An arginine on a loop of the target sits at the heart of this site, where the starting binder meets it with both acidic and nonpolar side chains. The target is a bacterial dinitrogenase iron-molybdenum cofactor biosynthesis domain-containing protein, and the binder is a 72-residue minibinder. All structures and binding changes here are computed predictions, not measurements.

Target sequence: MKILLTLRDNDIAPRFDLTSEVLIVDSDHGNVVGNPRNILLPGPSGDELCSLIIKEEISLVVCGGIEEAHFQYLGWKKITVVDRVIGLAADALRLVLAGRLKTGAVLRGSQVDDML

Starting binder: SLLDFVYEVSSEVLKRKGKLKEARRLKRLYKILRKRPSKKAKKEFKRLAEIAAKQQTPEIKFRGLEKMVKAN

Backbone model:
């Protein structure tokens, strides 16, 4: 199973369509196989990110905010999307490998998060 | 962070729907809220995010924005 996580620095990117870096992880029964790969995108584009996801044969996407059109497109391609994830990418990866990452997860609170 | 999520998505909706004054105001409030708590700024930020959620159409709609704005 190939997992793609959208990155902004050490966090899951807040927007799927403004993602400039992704992490691709091969997983077998919750265990990482081989070395994770970081890919830098030439420019932020939701359409181009969807194309990369297809090209890399990703089965599960972990991201922040995603447009309905992209979410439905990936679903039509039978790709699972765990969206609206807020927090560190390392935490998101650990939870998704354990099968415990849910849509809308807030993985690490901050004082700014508490204000909303 | 949740503030970053709501700002990034709401700002894009407002801009694409031609609500440029609202987008600029949202940005100013976002900058304030990133630095320090403010009940007044939070209330107005949420109001603008609700406007953004209501302005969504099938052509520009972020999954779950209305739910995230209402929950906060």
């Amino acid at each position: 199973m190939k997992i793609l996580l959208t990155l902004r620095d050490n966090d899951i990117a807040p927007r799927f369509d403004l993602t400039s870096e992704v992490l691709i992880v091969d997983s077998d029964h919750g265990n990482v196989v081989g070395n994770p790969r970081n890919i830098l995108l030439p420019g932020p584009s939701g359409d181009e990110l969807c194309s990369l996801i297809i090209k890399e044969e990703i089965s599960l996407v972990v991201c922040g905010g995603i447009e309905e059109a992209h979410f439905q497109y990936l679903g039509w391609k039978k790709i699972t999307v765990v969206d609206r994830v807020i927090g560190l990418a390392a935490d998101a990866l650990r939870l998704v490998l354990a099968g415990r990452l849910k849509t809308g997860a807030v993985l690490r609170g901050s004082q700014v998060d508490d204000m909303l | 962070s949740l503030l970053d999520f709501v700002y990034e998505v709401s700002s894009e909706v407002l801009k694409r729907k031609g609500k440029l004054k609202e987008a600029r105001r949202l940005k100013r409030l976002y900058k304030i809220l990133r630095k320090r708590p403010s009940k007044k700024a939070k209330k107005e930020f949420k109001r603008l995010a609700e406007i953004a959620a209501k302005q969504q159409t099938p052509e520009i709609k972020f999954r779950g924005l209305e739910k995230m704005v209402k929950a906060n």

Each round makes one replacement in the incumbent, the best design so far, and compares the result with it.

The binder's L3, in helix 1, rests against target L116. Does the L3F variant bind more tightly than the starting design?

No, predicted binding is weaker. The variant cannot be placed reliably on the target, so its contacts offer no explanation, though the ring may be too bulky here.

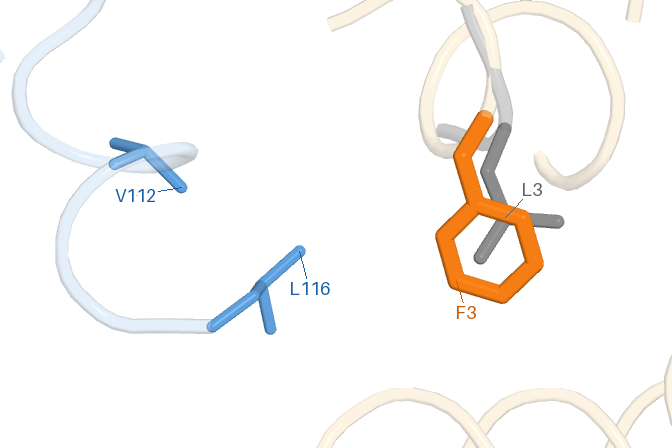
L3F beside target V112 and L116, with the old side chain gray, the new one orange and target residues blue. Each close-up shows one of several predicted models, with close polar atoms joined by dashes; the description keeps to bonds found in a majority of the models.

Further along helix 1, E12 lies against target R15 and forms a salt bridge with it. What verdict describes the predicted effect of E12Y on binding?

Decline. No dependable binding arrangement emerges. Tyrosine has no negative charge to offer the arginine, which is a likely cause.

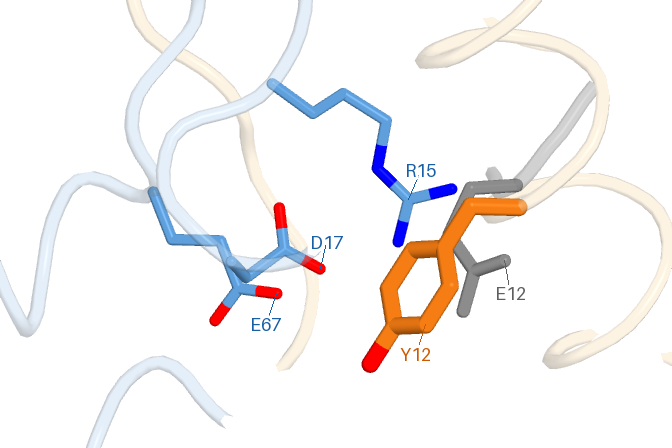
E12Y with target R15, D17 and E67.

F62, in a binder loop, nestles against target I66 and E67. Say we make F62K: gain, loss or no real change?

A predicted loss, with the binder's placement left uncertain. Lysine could in principle pair with target E67, but a flexible, charged chain probably cannot replace the ring's nonpolar surface.

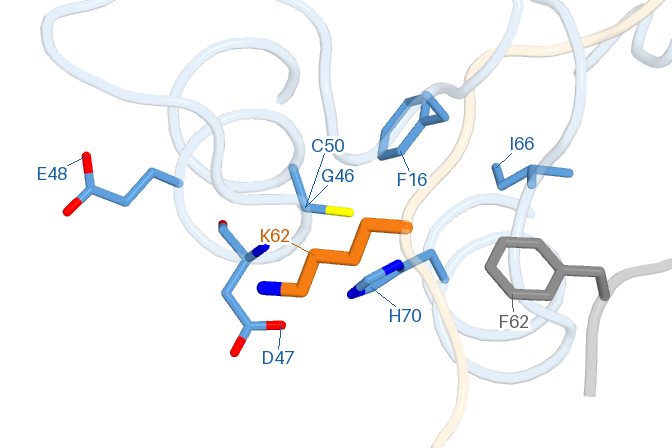
F62K laid onto the earlier design's pose, with target residues including F16, I66 and H70.

If E12Q were made at the binder's salt bridge to target R15, would the binder lose grip?

Yes, its grip is expected to loosen, and the modelled complex is unreliable. Glutamine keeps nearly the shape of glutamate without the charge, so this result and E12Y together suggest that the charge matters.

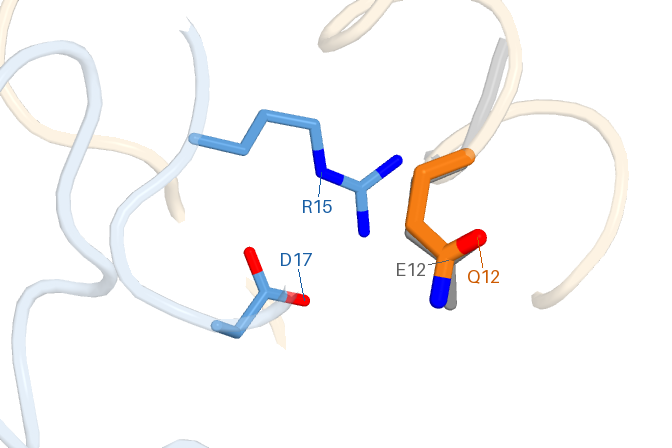
E12Q near target R15 and D17.

Is binding preserved, improved or reduced by F62H, which changes the binder ring lying against target I66 and E67?

Reduced, in the prediction, and the new contacts cannot be trusted. Histidine is aromatic but smaller and more polar, so the position seems to need a hydrophobic ring.

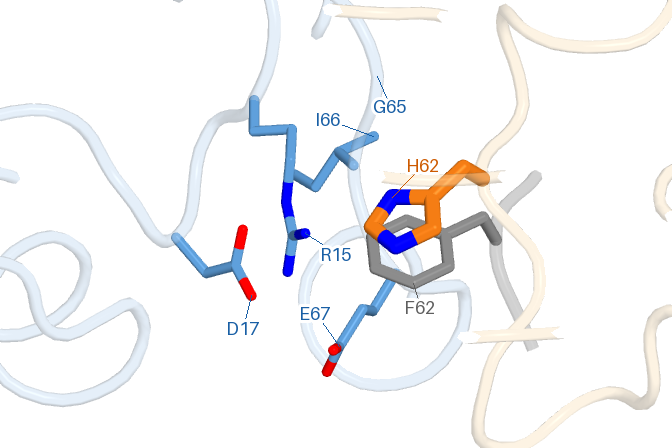
F62H among target R15, D17, G65, I66 and E67.

In the same binder loop, K61 touches target E68, and their backbones share a hydrogen bond. What is the binding outcome of K61H?

No meaningful shift is predicted, so K61 stays. Histidine keeps both interactions, as makes sense for a hydrogen bond that does not involve the side chain.

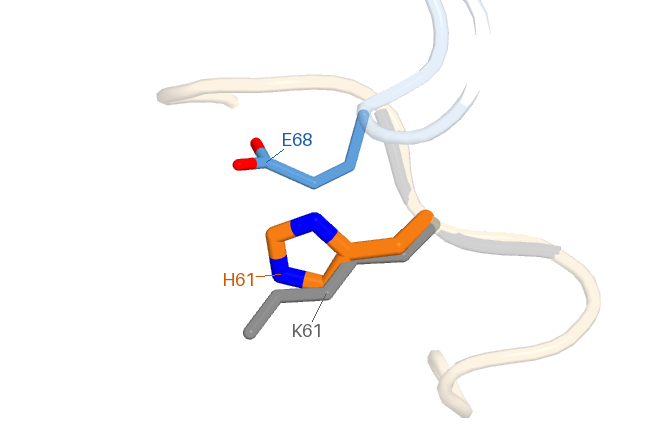
K61H next to target E68.

F5, in binder helix 1, lies across target G65, R84 and I86. Does F5S bind more tightly than the incumbent?

No, computed binding is essentially unchanged, and F5 remains. Serine reaches only I86, so the ring's other contacts appear dispensable in this design.

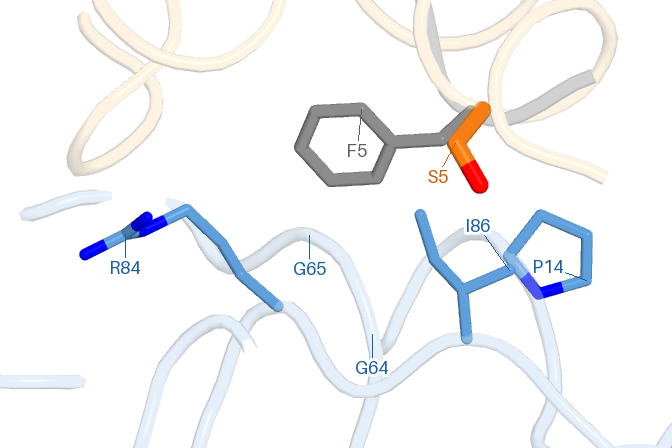
F5S with target P14, G64, G65, R84 and I86.

K42, in binder helix 3, contacts target M115 and L116 and hydrogen bonds to the M115 backbone. What effect is K42R predicted to have on binding?

None. Arginine touches L116 and bonds to that backbone instead, while binder M68 loses contact with target R84. Either basic side chain seems adequate beside the target's tail, and the starting design is still the incumbent.

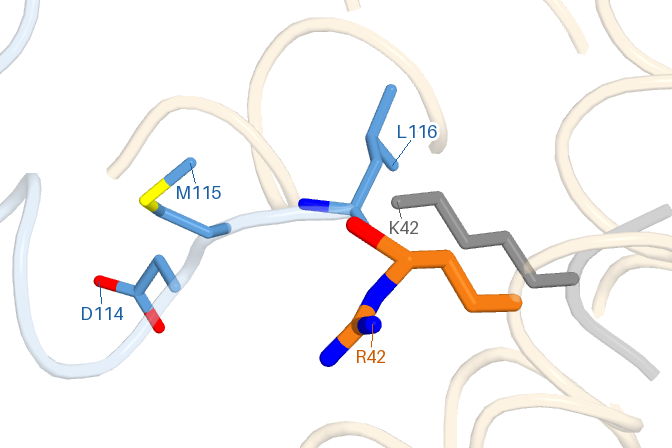
K42R beside target D114, M115 and L116.

L65, in binder helix 4, has no consistent contact with the target. Suppose we make L65F: gain, loss or no real change?

A large predicted gain, and this variant becomes the incumbent. Phenylalanine makes no lasting target contact either, so direct contacts do not explain the result. The larger side chain may steady the binder's own fold and help position the nearby loop.

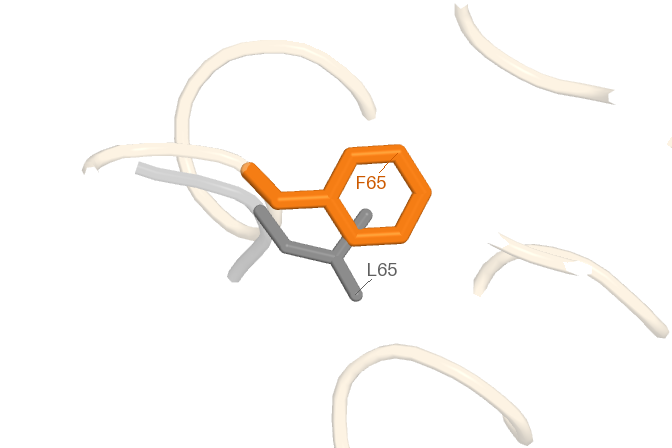
L65F, with no target residue close enough to be drawn.

In the new incumbent, the binder's terminal N72 shares a backbone hydrogen bond with target L116. Would N72Y loosen the binder's grip?

Yes, the modelled grip weakens, and N72 is kept. Tyrosine holds no regular contact with the target, perhaps because its bulk shifts the chain end away from the backbone pairing.

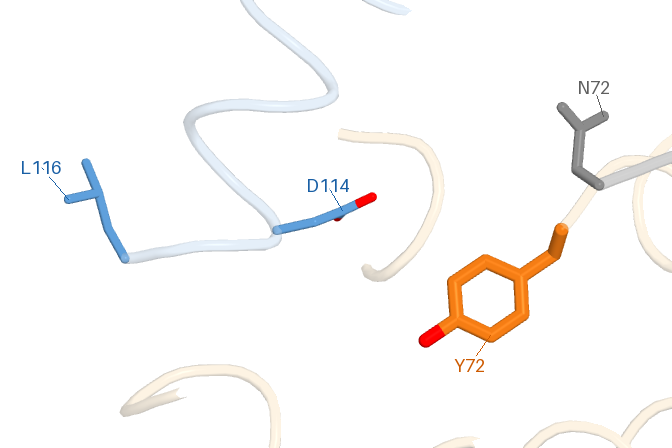
N72Y near target D114 and L116.

The binder's F62 now touches target R15 as well as I66 and E67. Is binding preserved, improved or reduced following F62A?

Greatly reduced, by prediction, with no convincing placement of the binder. Alanine removes the ring without adding charge or polarity. Alongside the lysine and histidine results, this points to a need for a large nonpolar surface.

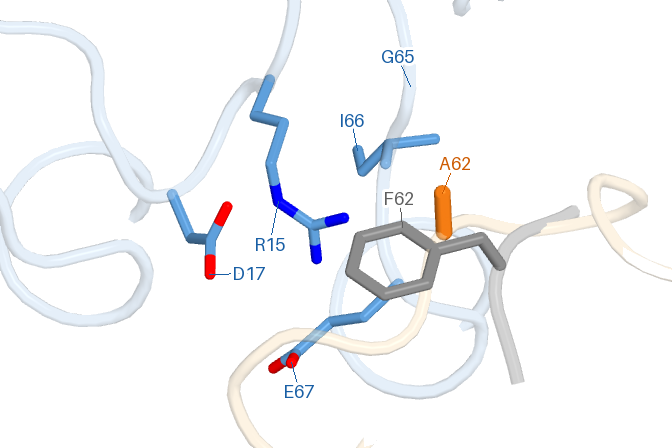
F62A among target R15, D17, G65, I66 and E67.

R16, in binder helix 1, forms a salt bridge with target E67 but also sits near the positive charge of target R15. What is the binding outcome of R16W?

A predicted reduction, so R16 stays. Tryptophan finds no stable partner on the target. The salt bridge is probably worth more than any relief from repulsion between the arginines.

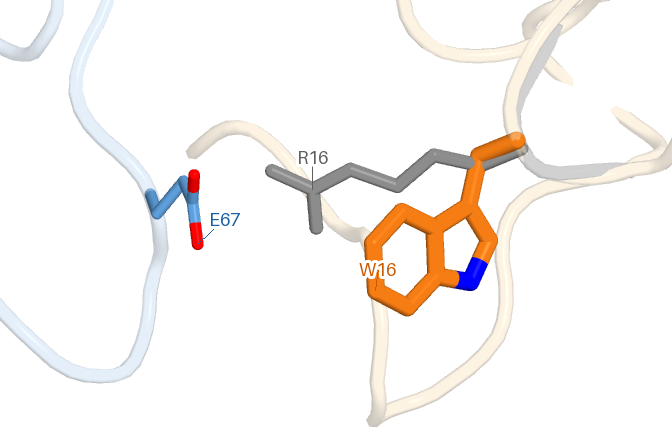
R16W with target E67.

V6, in binder helix 1, leans on target L116. Does V6L bind more tightly than the incumbent?

Yes, it is predicted to bind more tightly, and V6L is carried forward with L65F. Leucine has no persistent target contact, so the contacts leave the gain unexplained. Its greater liking for helices, or a better fit within the binder, may contribute.

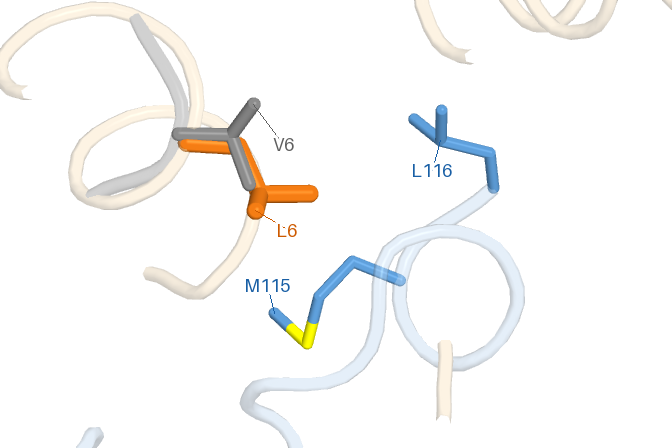
V6L beside target M115 and L116.

The binder's F5 still covers target G65, R84 and I86. Which verdict sums up the computed binding consequence of F5Y?

Improvement. F5Y joins the incumbent. Tyrosine touches the same target residues, and binder D4 gains a contact with target P14. Since serine was tolerated in an earlier design, ring packing alone is an unlikely explanation. The hydroxyl may suit this partly polar patch or subtly reseat the helix, although no new hydrogen bond to the target appears.

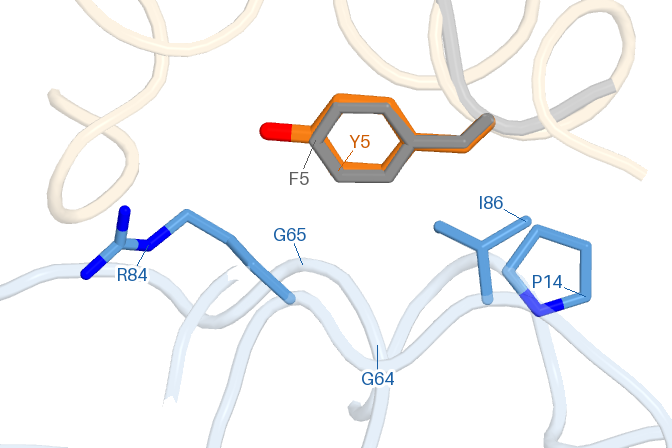
F5Y with target P14, G64, G65, R84 and I86.

By now, binder L3 has no regular contact with the target. Say we introduce L3R: gain, loss or no real change?

No real change is predicted, and L3 is retained. Arginine reaches target D113 and forms a salt bridge, but near the target's chain end such a pair may only just repay the cost of shedding water and losing mobility.

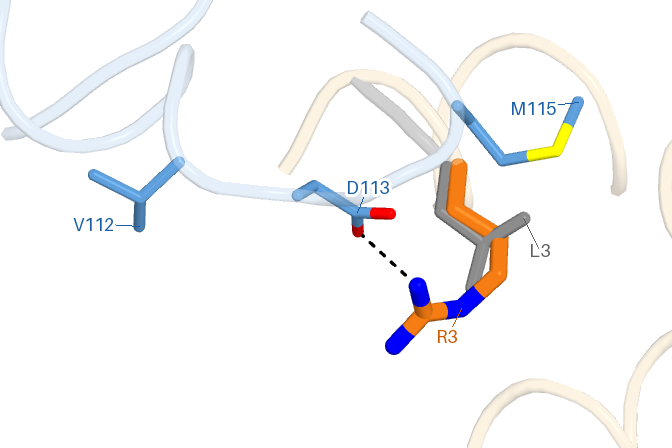
L3R near target V112, D113 and M115.

Binder K61 still lies against target E68, backbone bonded to backbone. Would K61R cost the binder any grip?

No, its expected grip stays about the same, and the incumbent stands. Arginine preserves both interactions, while binder K42 picks up a contact with target L116. As with histidine, the backbone seems to matter more than the side chain.

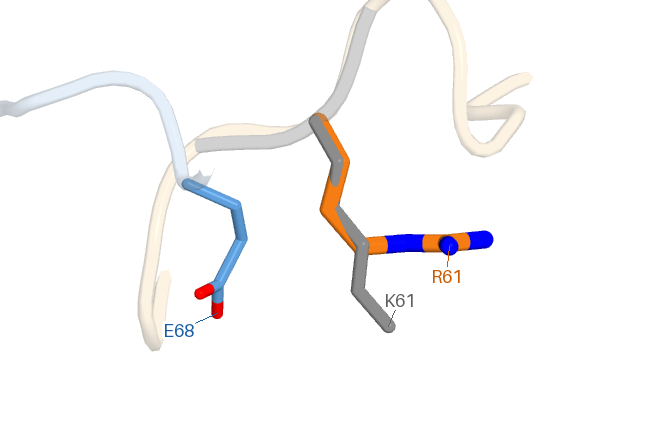
K61R next to target E68.

K67, in binder helix 4, only grazes target R84. Is binding preserved, improved or reduced after K67Q?

Preserved, according to the prediction, and the replacement is not kept. Glutamine brushes R84 just as lightly, so the charge here probably matters little. Binder L2 and K42 gain contacts with target L116, to no evident benefit.

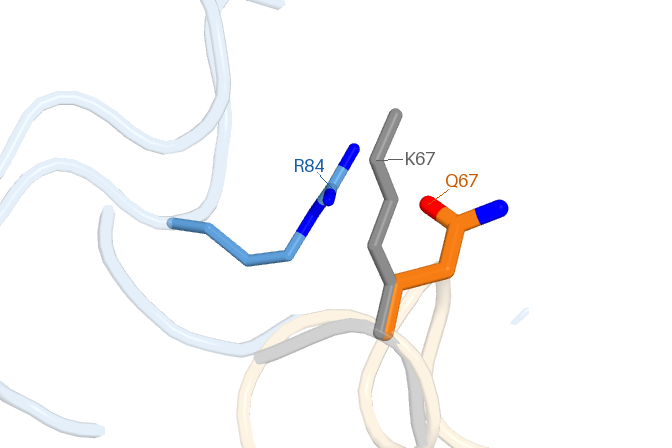
K67Q with target R84.

Which design comes out best overall?

It is the one carrying L65F, V6L and F5Y. Its predicted binding is far better than that of the start, and its interface is modelled with confidence.

Final binder: SLLDYLYEVSSEVLKRKGKLKEARRLKRLYKILRKRPSKKAKKEFKRLAEIAAKQQTPEIKFRGFEKMVKAN

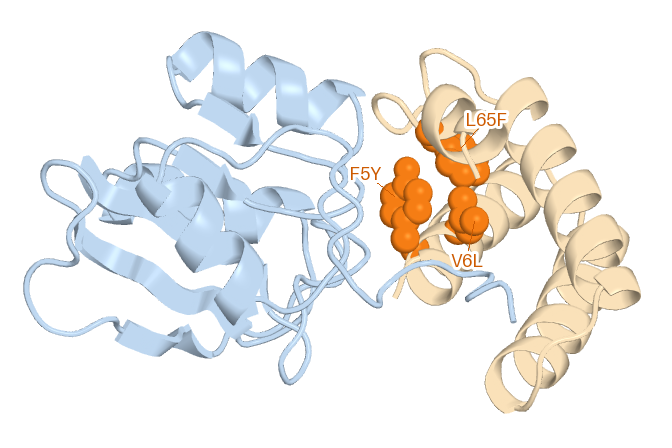
The whole final complex, with the target pale blue, the binder pale orange and the side chains that differ from the start as orange spheres.

What does this target want from a binder?

The predictions favor a helix and a loop that together surround target R15 and the stretch from G65 to E68. On the helix, they favor a negative charge at binder position 12 for target R15, arginine at 16 for target E67, and tyrosine at 5 over target G65, R84 and I86. In the loop, they favor a large hydrophobic ring at 62, while position 61 bonds through its backbone and accepts lysine, histidine or arginine.

Binder E8 forms a salt bridge with target R8, and binder R63 pairs with target D83 while bonding to the backbone of target I66. Binder L2, V9 and M68 add nonpolar contacts. None of these is varied, so their importance is inferred from the modelled structure alone. Phenylalanine at binder position 65 and leucine at 6 are also favored, possibly because they support the fold.

The predictions argue against neutralizing binder E12, making F62 small or polar, and introducing the bulky rings of L3F, R16W or N72Y. They also show that an added contact need not help: a new salt bridge to the target's tail leaves computed binding about where it was.